Biochemist: The target is a toxin, or perhaps one domain of it, from an unclassified Sphingomonas: MSLELKFAKRAEDDLQQIWRYSAIEWGVEQADAYITGMRARCMLLCDNPALGPERFYGRRALRRWPAGSHILYYRIEGRRVRVVRILHSAMDPRRHLS

The starting binder is a nanobody, numbered sequentially along its chain: QVQLVESGGGLVQPGGSLRLSCAASGFTLSTFGMGWFRQDPGKEREFVAALSSLNGSPAYADSVKGRFTISRDNAKNTLYLQMNNPKPEDTAVYYCARGFGFSSTFSEDKVYYWGQGTQVTVSS

Where does it sit?

Structural biologist: Across the target's helices around W19 and R39, and the strand carrying L5 and F7. Nothing here is measured: structures and effects on binding are all computed.

Biochemist: Would the binder edits L54V, R98N and Y112M together disrupt binding?

Structural biologist: Yes, severely, the predictions say. L54 in CDR2 lies against the target's L5, R39 and M43; in CDR3, R98 pairs with target D32 and Y112 rests on W19. The mutant has no reliable pose, so blame can't be assigned.

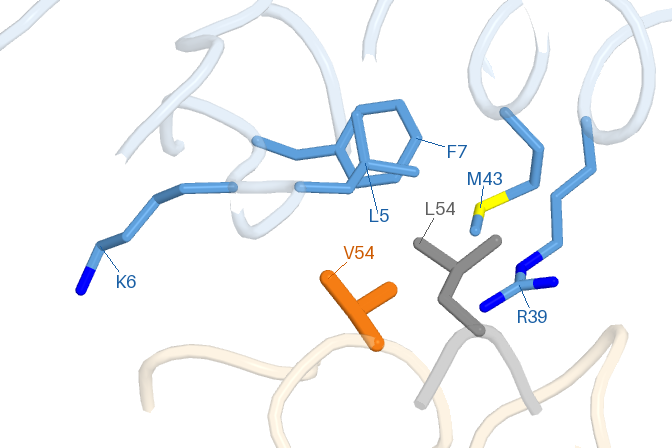
L54V near target L5, R39 and M43, with the old side chain gray, the new orange and the target's residues blue. The close-ups each come from a single predicted structure, whose polar contacts are dashed; the discussion ignores those that don't recur across predictions.

Biochemist: Does S53D with Y112G weaken or strengthen the association?

Structural biologist: It's predicted to weaken it. In CDR2, aspartate trades serine's hydrogen bond to the target's R39 for a salt bridge, keeping the backbone bond. But glycine gives up W19, and binder F32 leaves target I35, perhaps outweighing any gain.

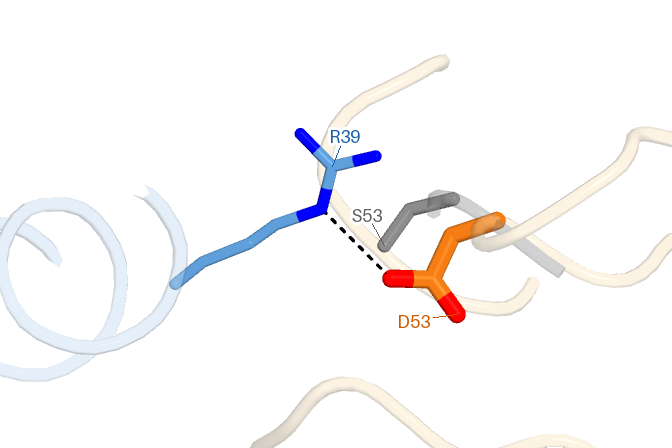
S53D beside target R39.

Biochemist: Characterise the outcome of N55A, F100N and D109L.

Structural biologist: Predicted binding is about unchanged. Position 55 loses only a faint touch on target E4. In CDR3, N100 keeps the target's W19 but drops Q16 and R20, and L109 loses the backbone bond to Q16. A new hydrogen bond from binder S104 to target E12 may compensate. We keep the starting design.

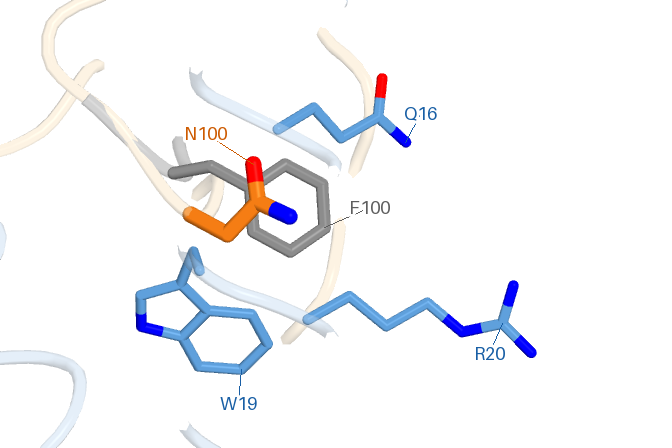
F100N with target Q16, W19 and R20.

Biochemist: Would S53I with F100Y disrupt binding?

Structural biologist: Yes, modelled binding suffers. Isoleucine lacks the hydroxyl serine offers the target's R39, while tyrosine adds one beside Q16, W19 and R20. With no trustworthy pose, either could be responsible.

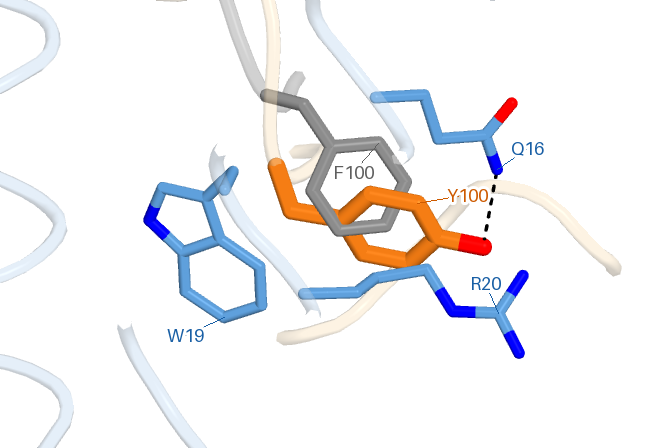
F100Y with target Q16, W19 and R20.

Biochemist: Is the association weaker or stronger with L54T and F102V?

Structural biologist: Weaker, by prediction, with no settled pose. F102 in CDR3 nestles among the target's F7, L15, I35, M38 and R39. Valine may be too small for that largely hydrophobic pocket, though position 54 shrinks too.

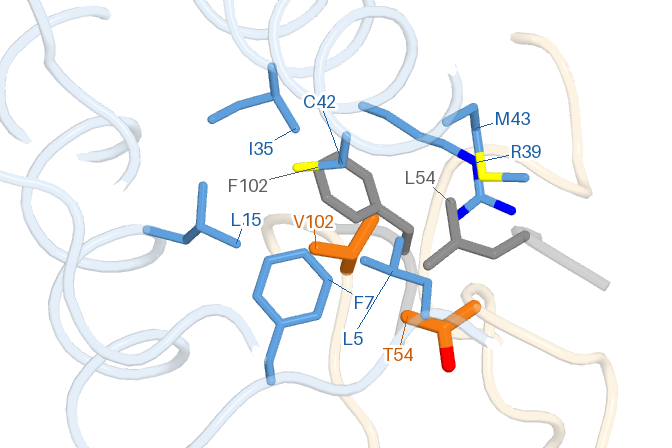
F102V and L54T among target L5, F7, L15, I35, R39 and M43.

Biochemist: What's the outcome of T31L with N55R?

Structural biologist: Improved predicted binding. In CDR1, leucine keeps the target's T36 and also reaches R39. R55 lies against target S2 and C46 and bonds backbone to backbone with L5, where asparagine only grazed E4. The longer side chains plausibly cover more surface, and both carry forward.

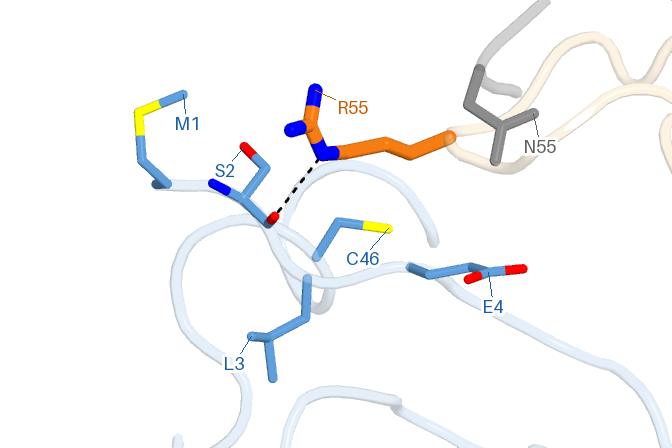
N55R near target S2, E4 and C46.

Biochemist: Would S30E disrupt binding in that design?

Structural biologist: Yes, drastically in the model, which finds no dependable pose. S30 in CDR1 only brushes the target's R39. Glutamate might seem to suit an arginine, so the contacts don't explain this.

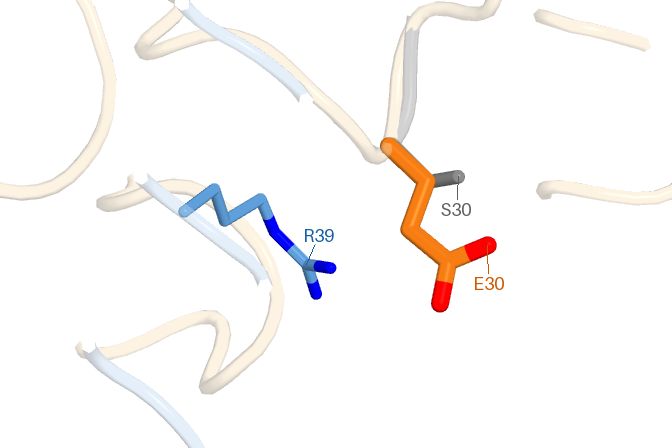
S30E near target R39, with the mutant laid onto the earlier design's pose.

Biochemist: Do R55L, R98H and S103Y weaken or strengthen the association?

Structural biologist: They're expected to weaken it greatly. The edits disturb R55's seat on the target's S2 and C46, R98's salt bridge with D32, and S103's hydrogen bond to E12. No convincing pose emerges to separate their effects.

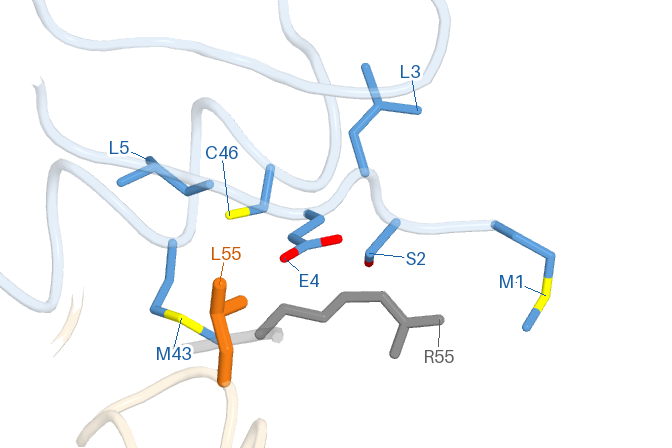
R55L near target S2, L5 and C46, with the mutant laid onto the earlier design's pose.

Biochemist: Characterise L54T, S104D and T105I together.

Structural biologist: Computed binding improves, making this the best design so far. T54 keeps the target's L5 and M43 but releases C42, and binder F102 gains L5. In CDR3, neither D104 nor I105 holds a steady contact. Contacts with target E12 disappear, as does R55's backbone bond, so the gain isn't readily explained.

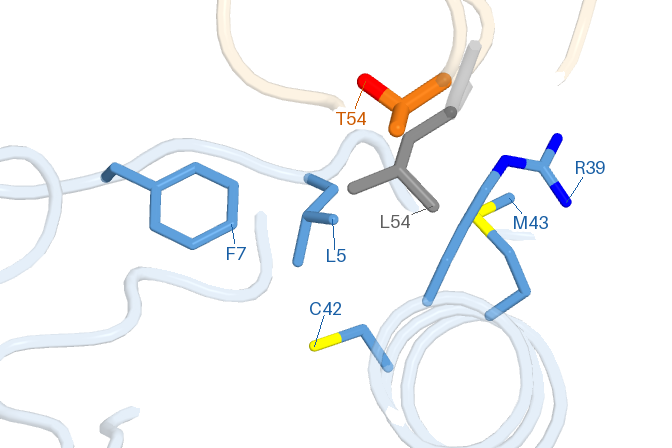
L54T with target L5, C42 and M43.

Biochemist: Would F102L alone disrupt binding?

Structural biologist: Yes, the predicted loss is large. Leucine retains the target's F7, L15 and R39 but loses L5, I35, M38 and C42. Being hydrophobic apparently isn't enough; the ring seems needed to fill the pocket.

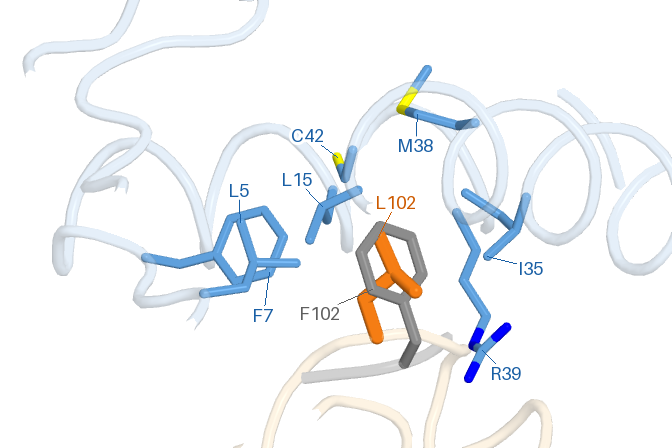
F102L among target L5, F7, L15, I35, M38, R39 and C42.

Biochemist: Does S57K with K110N weaken or strengthen the association?

Structural biologist: It strengthens it in the model, and both edits stay. Position 57 in CDR2 has no lasting contact either way. K110 in CDR3 gives up a salt bridge with the target's D13 and a hydrogen bond to Q16, while asparagine just skims E12 and Q16. That bridge looks dispensable, but the cause of the gain is unclear.

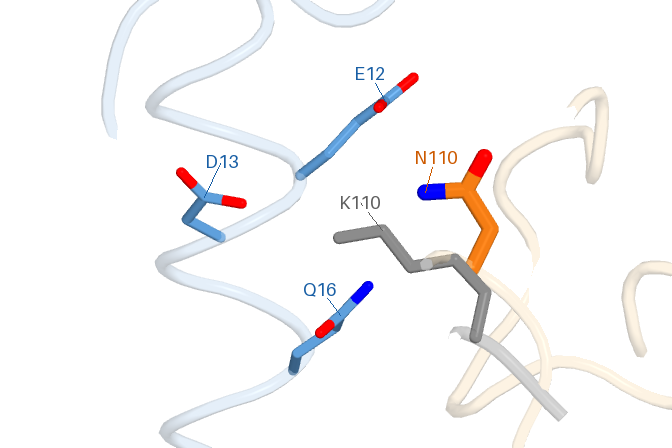
K110N near target E12, D13 and Q16.

Biochemist: How does R55D with F102W turn out?

Structural biologist: Predicted binding is badly impaired, with no credible pose. In the best design so far, R55 forms a salt bridge with the target's D47, which aspartate could repel. Tryptophan may also overfill the pocket; either might suffice.

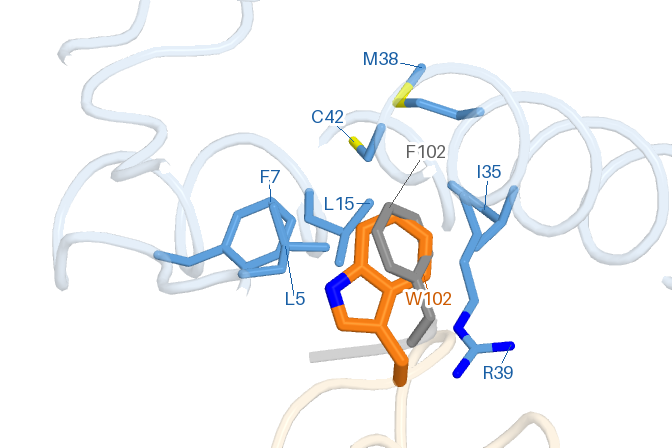
F102W among target L5, F7, L15, I35, M38, R39 and C42.

Biochemist: Would F27L with S53D disrupt binding?

Structural biologist: Yes, heavily, according to the model. In CDR1, position 27 loses its slight contact with the target's D32. D53 again forms a salt bridge with R39, now without the backbone bond. Both mutants carrying D53 fare worse, though neither isolates it.

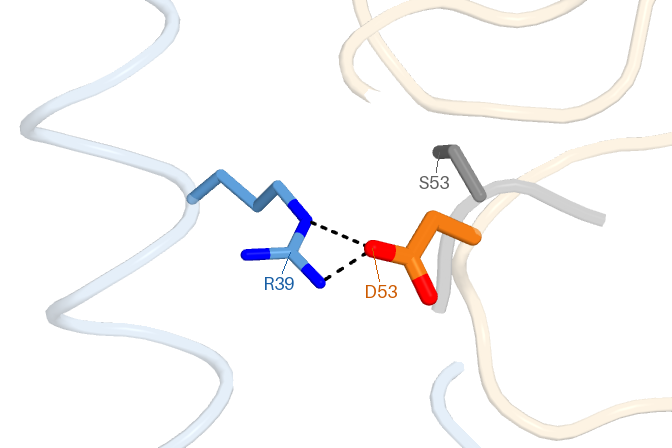
S53D beside target R39.

Biochemist: Does Y112N weaken or strengthen the association?

Structural biologist: The prediction is stronger, so it carries forward. Asparagine still rests on the target's W19, and binder L31 and F32 gain contact with T36. Perhaps a smaller residue lets CDR1 settle, but size alone can't be the rule, given the earlier glycine mutant.

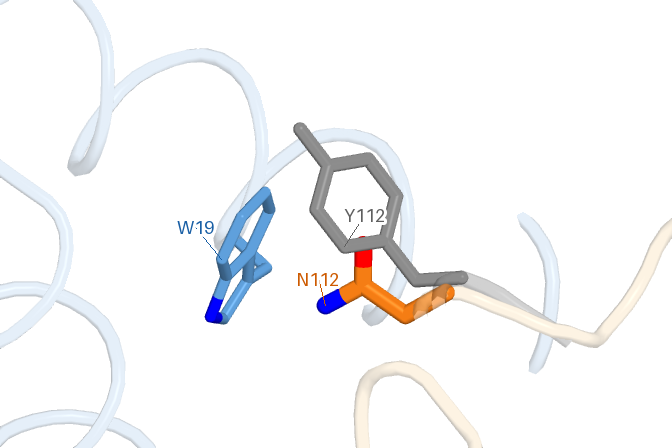
Y112N against target W19.

Biochemist: Characterise the combination of R55N, F100M and F102E.

Structural biologist: Modelled binding is sharply impaired, and the binder shifts. N55 meets the target's E4 instead of S2, M43 and D47. M100 keeps W19 but swaps Q16 and R20 for I35 and R39. E102 leaves the pocket for target E12, plausibly because burying a charge is costly.

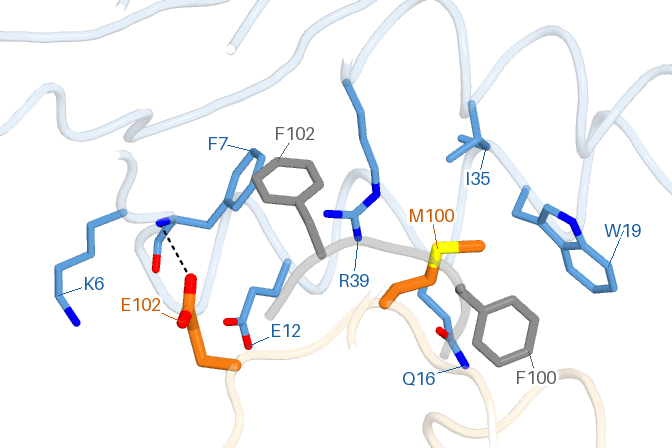
F102E and F100M near target E12, W19, I35 and R39, with the old binder laid onto the new pose.

Biochemist: Would F27H, R55Y and D104E disrupt binding?

Structural biologist: Yes, a steep drop is predicted. Y55 touches the target's E4 and bonds to L5's backbone, but forfeits S2, M43 and the D47 salt bridge. H27 leaves target D32, and position 104 trades a marginal E12 contact for K6. Losing arginine is a plausible cause, though unproven.

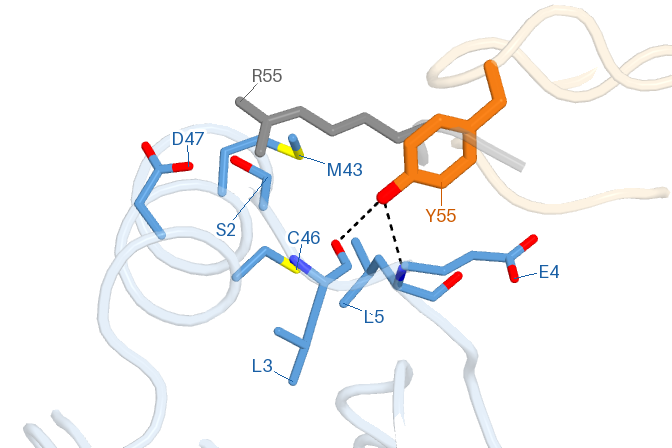
R55Y near target S2, E4, L5, M43 and D47.

Biochemist: Which design is best overall?

Structural biologist: The one combining T31L, L54T, N55R, S57K, S104D, T105I, K110N and Y112N. It has a confidently modelled interface and far better predicted binding than the start: QVQLVESGGGLVQPGGSLRLSCAASGFTLSLFGMGWFRQDPGKEREFVAALSSTRGKPAYADSVKGRFTISRDNAKNTLYLQMNNPKPEDTAVYYCARGFGFSDIFSEDNVNYWGQGTQVTVSS

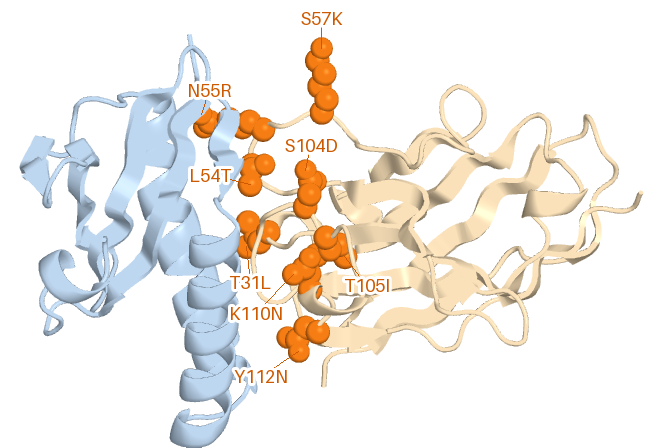
The final complex, with the target pale blue, the binder pale orange and side chains differing from the start as orange spheres.

Biochemist: So what does this target want?

Structural biologist: The predictions most clearly favor phenylalanine at binder position 102, filling the pocket of target L5, F7, I35, M38, R39 and C42. On less direct evidence, they favor arginines at 55 and 98 facing target D47 and D32, serine at 53 bonding to R39, and threonine at 54 bonding to L5's backbone. Binder L31 and F32 supply hydrophobic cover for target T36. The target's W19 is met by F100, Y113 and N112, with asparagine preferred over tyrosine at 112 and position 100 seemingly more forgiving than 102.

They disfavor leucine at 102 and glutamate at 30, and probably other replacements at 102, aspartate at 53 or losing either arginine. An extra salt bridge doesn't guarantee better predicted binding.